The site on this YdhG-like domain-containing protein from Bacteroidota poses a mixed chemical problem. Aromatic and other hydrophobic side chains lie beside a loop rich in charged residues, so a binder meets oily and polar surfaces within a small area. Here the binder is a nanobody. All structures and binding effects are model predictions, and experiments might show something different.

Target sequence: MEALENYYLNKTEPNQSCLLALRSIILNQDKDINETQKWGMPCFCYKKKIFCYLWTNKKTNEPYILMVEGKLLDFPELEEGDRKKMKVLKVNPNQDLPIKTIETILQKALEFYRI

Starting nanobody: QVQLVETGGGLVQPGGSLRLSCTASGFDIEERLMRWVRQAPGKGLEWLSGILVFTDTETYADSVKGRFTISRDNAKNTLYLQMNSLQPDDTAVYFCAAVLDESVSIYARYGGMAYWGQGTQVTVSS

The two are predicted to dock like this:
Amino acid sequence: MEALENYYLNKTEPNQSCLLALRSIILNQDKDINETQKWGMPCFCYKKKIFCYLWTNKKTNEPYILMVEGKLLDFPELEEGDRKKMKVLKVNPNQDLPIKTIETILQKALEFYRI
Amino acid sequence: QVQLVETGGGLVQPGGSLRLSCTASGFDIEERLMRWVRQAPGKGLEWLSGILVFTDTETYADSVKGRFTISRDNAKNTLYLQMNSLQPDDTAVYFCAAVLDESVSIYARYGGMAYWGQGTQVTVSS
Repeated sequence: MEALENYYLNKTEPNQSCLLALRSIILNQDKDINETQKWGMPCFCYKKKIFCYLWTNKKTNEPYILMVEGKLLDFPELEEGDRKKMKVLKVNPNQDLPIKTIETILQKALEFYRI
Repeated sequence: QVQLVETGGGLVQPGGSLRLSCTASGFDIEERLMRWVRQAPGKGLEWLSGILVFTDTETYADSVKGRFTISRDNAKNTLYLQMNSLQPDDTAVYFCAAVLDESVSIYARYGGMAYWGQGTQVTVSS
């Protein structure tokens, strides 16, 4: 828990506030979502299954949510790149968060975890 | 079951280039922290580069930054190391490694249980 909190607290603004807001949004989607750390990254699991990661782009420092089952999701906001399974939701830390869009994507993804 | 196979080594003249390949079987490289490490004759292991593939977060040792580029092809399950401006002190056996231990940081140069390939020899000589 301290190592994970240090990850967030060591970020500069506006990225720190953006990451903390995204953390809260993700955790609030379902009471069965919990946070752990994998590879030094915030990792969110639905029960025992990895649901998404929260990270920043190395070049732009922009926050993003990495959807583990992105292949099952068809949203224009999600970028695949050259990934086979995962998709990226980029978040601009200098603008108001598109909360409804983020929650719509997260809830659609959770449908596949809830069976 | 899990296997890493390096290829692309060989003899090259100073100033030359080589591209190493590391093909994985038994797991997807997309899900792992992957590393390139070398061992020159009579020396210890030297970490060169790493990538947590699904984040595209790449790191390089200062000794190779600007000359070596890590990359991958997820469809072929293959990691690459493009090596340019090679010099005699780049002569070594080059290994790829796949970190299994998810508690290891994306930025960690060493450590964690990992699978290793058998290595490929690179010799830079006139």

Numbering is sequential along each chain, with no antibody scheme. Each trial is made from and compared with the parent, the best design so far.

## Trial 1: D101M

D101M, in CDR3, greatly reduces predicted binding. Asp101 only grazes target Trp39, and the variant cannot be placed on the target with confidence. So faint a contact does not explain the loss.

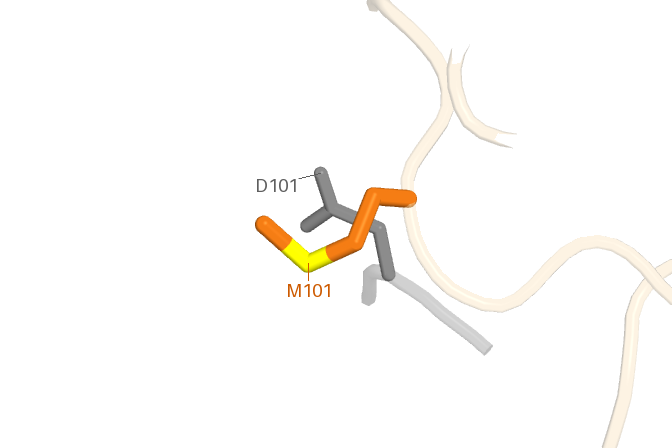
D101M is overlaid on the parent's pose, with the old side chain gray and the new one orange; target residues, blue in close-ups, are too distant to appear here. Only one of the repeated predictions is pictured each time, with dashes for its possible hydrogen bonds; only those that persist from model to model count as bonds in the text.

## Trial 2: L33M and V99A

Pairing L33M in CDR1 with V99A in CDR3 gives a large predicted loss. Both original side chains rest against target Trp39. Met33 still does, but the smaller Ala99 hardly reaches it. Poorer coverage of the indole ring is a plausible cause, though either change could contribute.

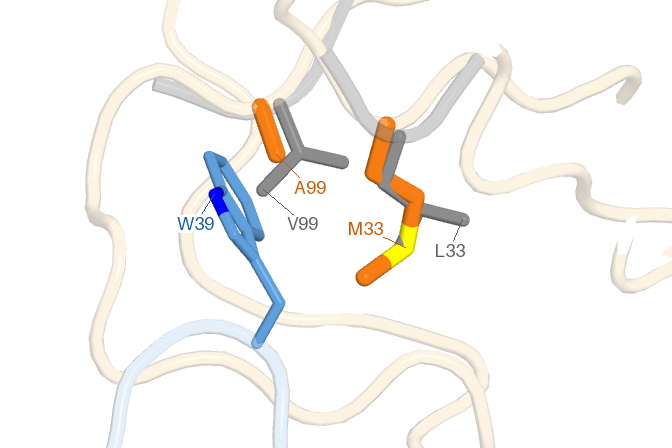
L33M and V99A are shown with target Trp39.

## Trial 3: D28E, R32L and T55L

Predicted binding is reduced by D28E and R32L in CDR1 together with T55L in CDR2. Glu28 keeps the salt bridge to target Lys84, and Leu55 keeps the packing against target Met41 and Trp55, but Leu32 largely leaves target Trp39. Binder Thr57 and Glu58 also lose their hydrogen bonds to target Trp55 and Lys58, suggesting a shift in CDR2.

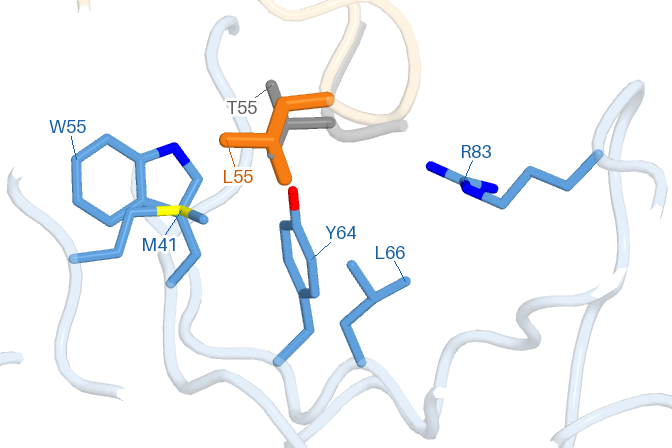
T55L is shown with target Met41, Trp55, Tyr64, Leu66 and Arg83.

## Trial 4: E31D and D56E

E31D in CDR1 and D56E in CDR2 improve predicted binding, and both are carried forward. The shorter Asp31 retains the salt bridge to target Lys85. Glu56, like the aspartate before it, pairs with target Arg83 near the like charge of target Asp82, but it also packs against the arginine. Its extra methylene may help, although the two changes are not tested separately.

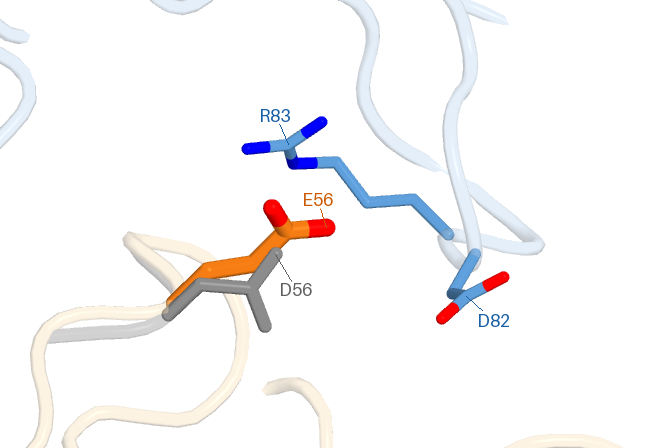
D56E is shown with target Asp82 and Arg83.

## Trial 5: F54L

F54L, in CDR2, brings a large predicted loss. Phe54 sits in a hydrophobic pocket of target Trp39, Met41, Tyr53, Leu66 and Met86, with a backbone hydrogen bond to target Arg83. Leucine keeps only the Tyr53, Leu66 and Met86 contacts, and binder Glu56 loses its salt bridge to Arg83. Hydrophobicity alone appears insufficient to keep this loop seated.

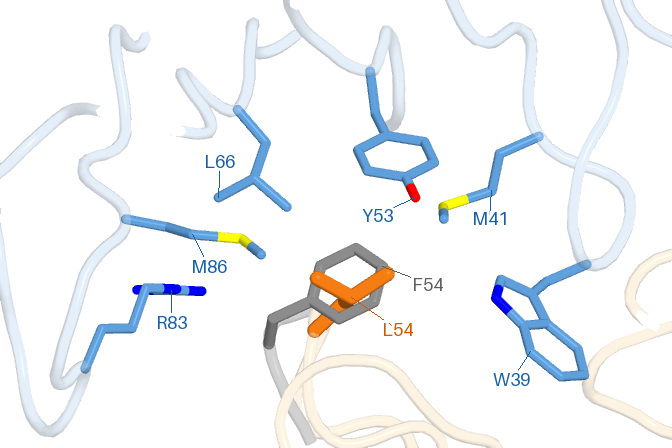
F54L is shown among target Trp39, Met41, Tyr53, Leu66, Arg83 and Met86.

## Trial 6: D31R

With D31R, predicted binding is sharply reduced. The change puts a positive side chain where an acid pairs with target Lys85. Repulsion is a reasonable inference, but the variant has no reliable pose in which to check it.

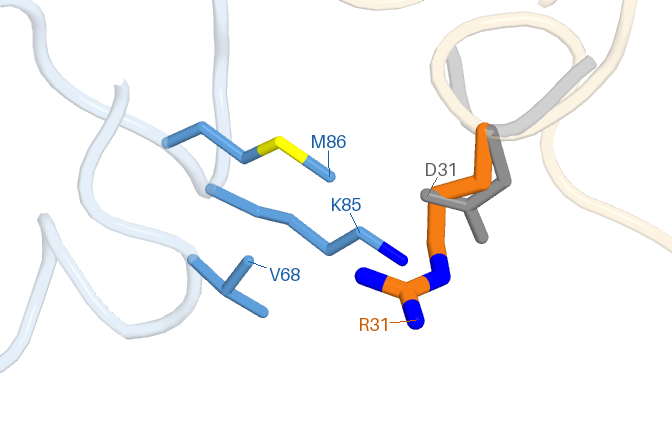
D31R is overlaid on the parent's pose beside target Val68, Lys85 and Met86.

## Trial 7: F54P

F54P reduces predicted binding. Proline keeps contact with target Leu66 and Met86 and preserves the backbone hydrogen bond to target Arg83, but gives up the pocket's Trp39, Met41 and Tyr53. Binder Leu52 picks up Met41. The compact ring probably fills too little of the pocket.

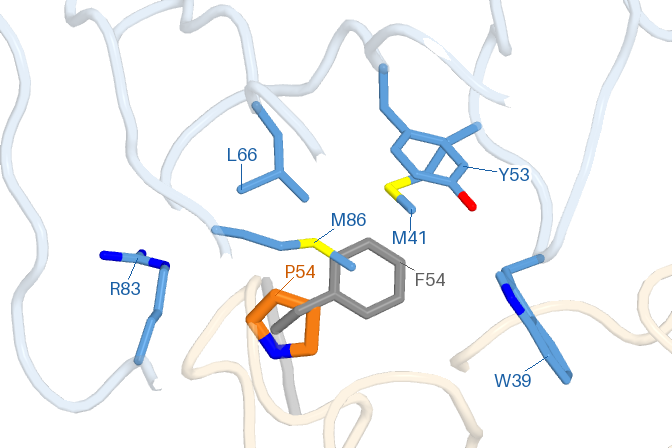
F54P is shown among target Trp39, Met41, Tyr53, Leu66, Arg83 and Met86.

## Trial 8: E30Y and D31Q

The CDR1 changes E30Y and D31Q produce a large predicted loss. In the parent, Glu30 lies against target Arg83 and Lys84 and hydrogen-bonds to the target backbone at Lys84, Lys85 and Met86, while Asp31 pairs with Lys85. No dependable pose emerges for the variant. Carboxylates suit both backbone NH groups and lysines, so removing these acids plausibly releases the target loop.

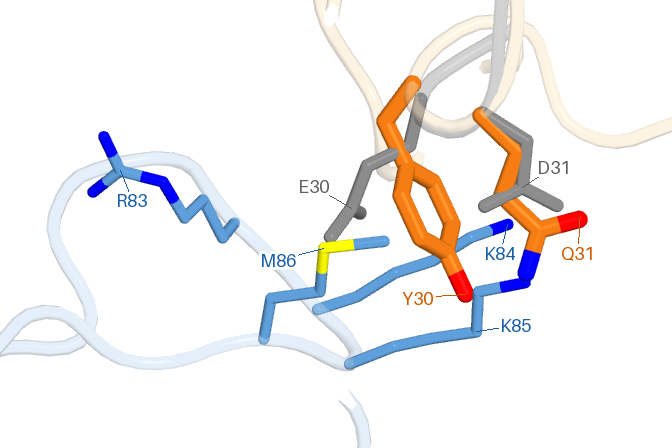
E30Y and D31Q are overlaid on the parent's pose beside target Arg83, Lys84, Lys85 and Met86.

## Trial 9: F54R and I106L

F54R combined with I106L in CDR3 greatly reduces predicted binding and leaves the binder's placement uncertain. The parent's Ile106 touches target Trp55 and shares a backbone hydrogen bond with target Trp39. Putting a charge into the pocket that Phe54 occupies seems the likelier problem, but the leucine cannot be ruled out.

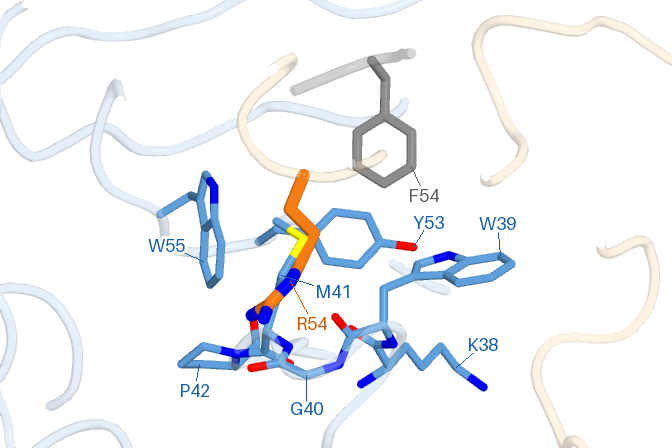
F54R is overlaid on the parent's pose near target residues including Trp39, Met41, Tyr53 and Trp55.

## Trial 10: F54E

F54E causes a large predicted loss. Glu54 abandons the hydrophobic pocket and touches only target Arg83, while binder Glu56 loses its hold on that arginine. Stripping water from a carboxylate is costly, which may explain why the new side chain stays out.

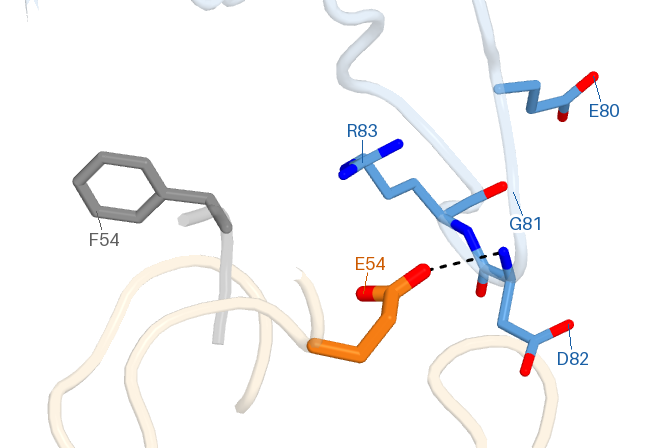
F54E is shown with target Glu80, Gly81, Asp82 and Arg83, with the parent overlaid on the variant's pose.

## Trial 11: L52A and V104I

After L52A in CDR2 and V104I in CDR3, predicted binding is much reduced. Leu52 leans on target Trp39, whereas alanine makes no lasting contact. Binder Phe54 also loses target Met86 and its hydrogen bond to target Arg83. Residue 104 only skims target Trp39 and Gly40 in either form, so the missing leucine is the stronger suspect.

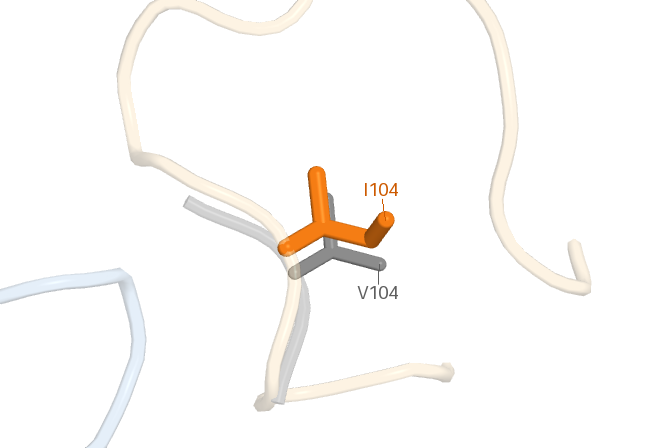
V104I is shown with no target residue near enough to draw.

## Trial 12: F54M

F54M yields a predicted gain and enters the parent. Methionine keeps target Tyr53, Leu66 and Met86 but gives up target Trp39 and Met41, and binder Leu52 takes up Met41. Leucine at position 54 packs the same way, yet loses the backbone hydrogen bond to target Arg83 that methionine preserves. A flexible, unbranched chain may fit without straining the loop, though the contacts do not explain its advantage over phenylalanine.

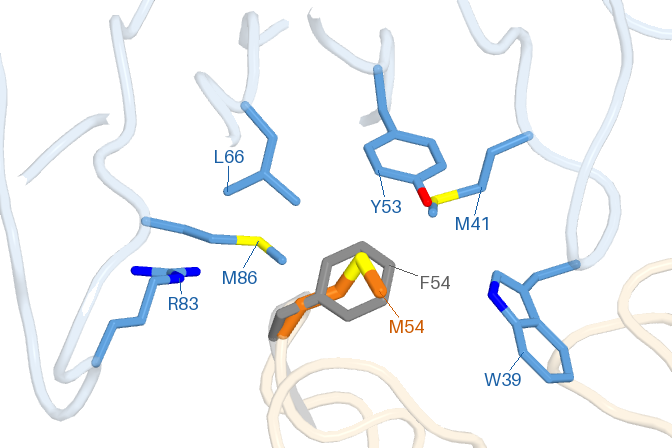
F54M is shown among target Trp39, Met41, Tyr53, Leu66, Arg83 and Met86.

## Trial 13: D31V, V104L and I106F

Together, D31V, V104L and I106F reduce predicted binding. Val31 cannot form the salt bridge to target Lys85, and Leu104 has less contact with target Trp39 than the parent's valine. Phe106 keeps the isoleucine's contacts. Binder Glu56 also loses its bridge to target Arg83, so weaker charge pairing may be responsible.

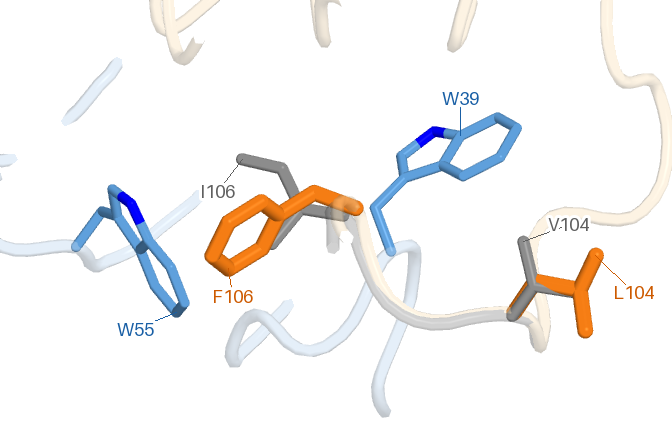
I106F and V104L are shown with target Trp39 and Trp55.

## Trial 14: D28Q, R32A and E102Q

D28Q and R32A in CDR1, with E102Q in CDR3, give a large predicted loss. Asp28 forms salt bridges with target Lys84 and Lys85, whereas Gln28 only hydrogen-bonds to Lys84. Gln102 retains its packing and its backbone bond to target Trp39 but loses the bridge to target Lys38. Residue 32 stays marginal. Neutral amides appear to be poor substitutes for acids facing these lysines.

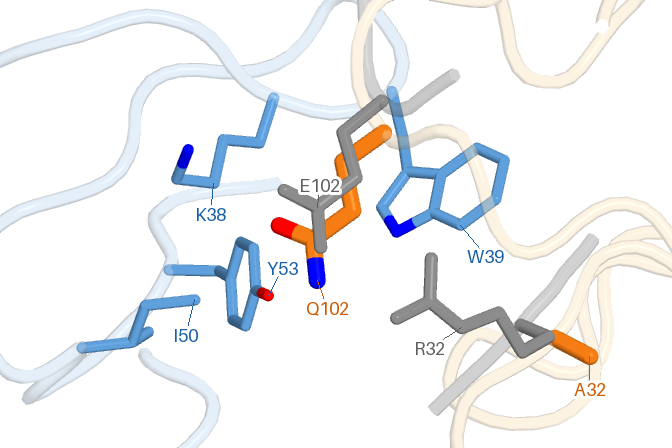
E102Q and R32A are shown with target Lys38, Trp39, Ile50 and Tyr53.

## Trial 15: T55V, T57H and V99A

With T55V, T57H and V99A, predicted binding is reduced. Val55 still meets target Met41 and Trp55, and this time Ala99 stays against target Trp39. His57 loses the threonine's faint contacts with target Trp55 and Lys58. Nearby, binder Glu56 loses its salt bridge to target Arg83 while binder Glu58 gains one to target Lys58. These exchanges point to no single cause.

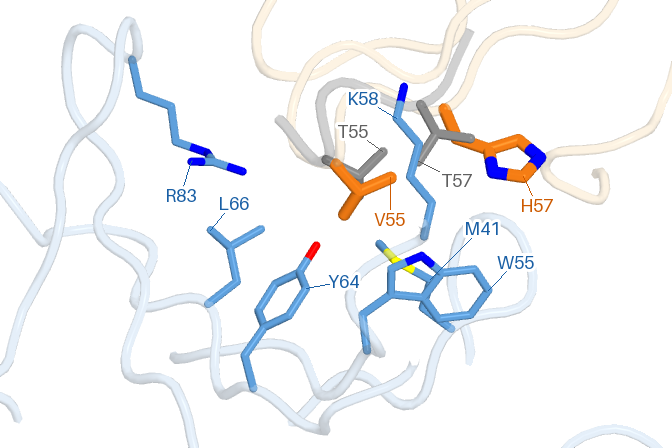
T55V and T57H are shown with target residues including Met41, Trp55, Lys58 and Arg83.

## Trial 16: D31S and T55Q

D31S with T55Q strongly reduces predicted binding. Ser31 loses the bridge to target Lys85, and binder Glu30 loses its bonds to the target backbone at Lys85 and Met86. Gln55 keeps contact with target Met41 and Trp55. The missing acid probably loosens CDR1, although a polar amide may also suit that hydrophobic surface poorly.

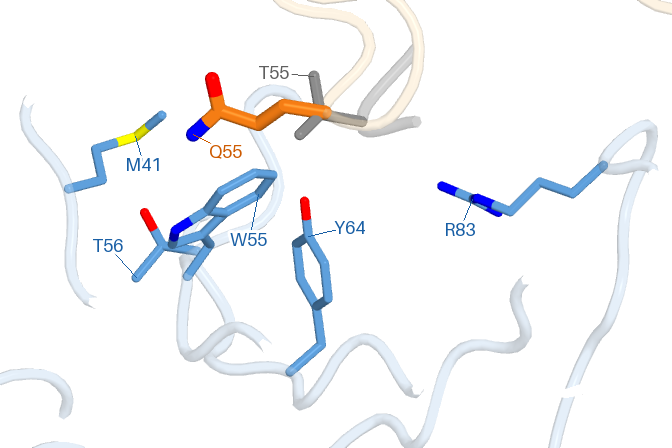
T55Q is shown with target Met41, Trp55, Thr56, Tyr64 and Arg83.

## Trial 17: V53I, T55I and A108D

V53I and T55I in CDR2, with A108D in CDR3, improve predicted binding, and all are kept. Ile55 offers target Met41 and Trp55 a wholly nonpolar side chain in place of threonine. Ile53 newly brushes target Asp82 and Arg83, while residue 108 has no stable contact before or after. Binder Glu56 regains packing against Arg83, though binder Glu58 and Ile106 lose backbone hydrogen bonds. Better hydrophobic matching is plausible, but no change can be credited alone.

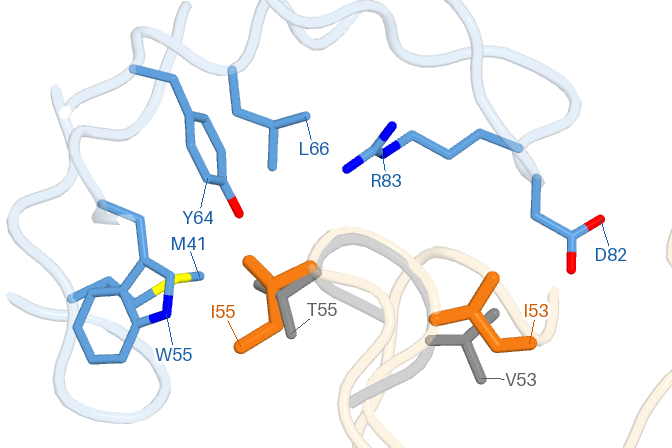
T55I and V53I are shown with target residues including Met41, Trp55, Asp82 and Arg83.

## The resulting design

The best design comes from trial 17 and carries E31D, V53I, F54M, T55I, D56E and A108D. Its predicted binding is greatly improved over the start, and its interface is modelled with confidence.

Final nanobody: QVQLVETGGGLVQPGGSLRLSCTASGFDIEDRLMRWVRQAPGKGLEWLSGILIMIETETYADSVKGRFTISRDNAKNTLYLQMNSLQPDDTAVYFCAAVLDESVSIYDRYGGMAYWGQGTQVTVSS

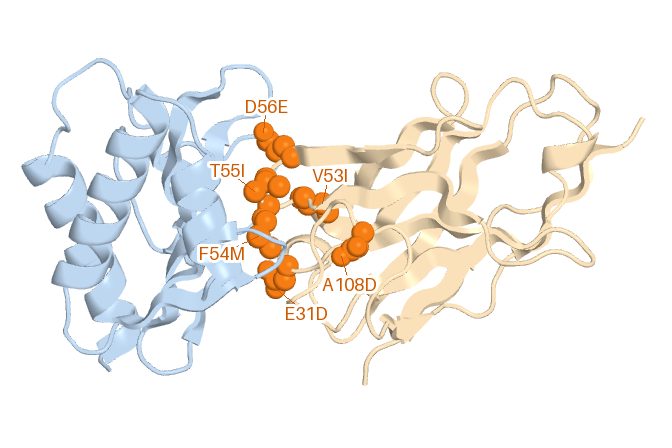
The final complex is shown with the target pale blue, the binder pale orange and the side chains that differ from the start as orange spheres.

The predictions favor a hydrophobic center flanked by acids. At the center, binder position 54 does best with methionine, which in the final model reaches target Trp39, Met41, Tyr53, Leu66 and Met86 and keeps its backbone bond to target Arg83. Phenylalanine comes next. Isoleucine suits binder position 55, while binder Leu33, Leu52 and Val99 supply nonpolar bulk around target Trp39.

Around that center, the predictions favor binder Asp28, Glu30 and Asp31 along the target loop bearing Lys84 and Lys85, Glu56 against target Arg83, and Glu102 against target Lys38. They also favor keeping binder Asp101, for reasons the contacts do not reveal. They argue against leucine, proline or a charge at position 54, against trimming the side chains around target Trp39, and against neutralizing or reversing the acids that face the target's lysines.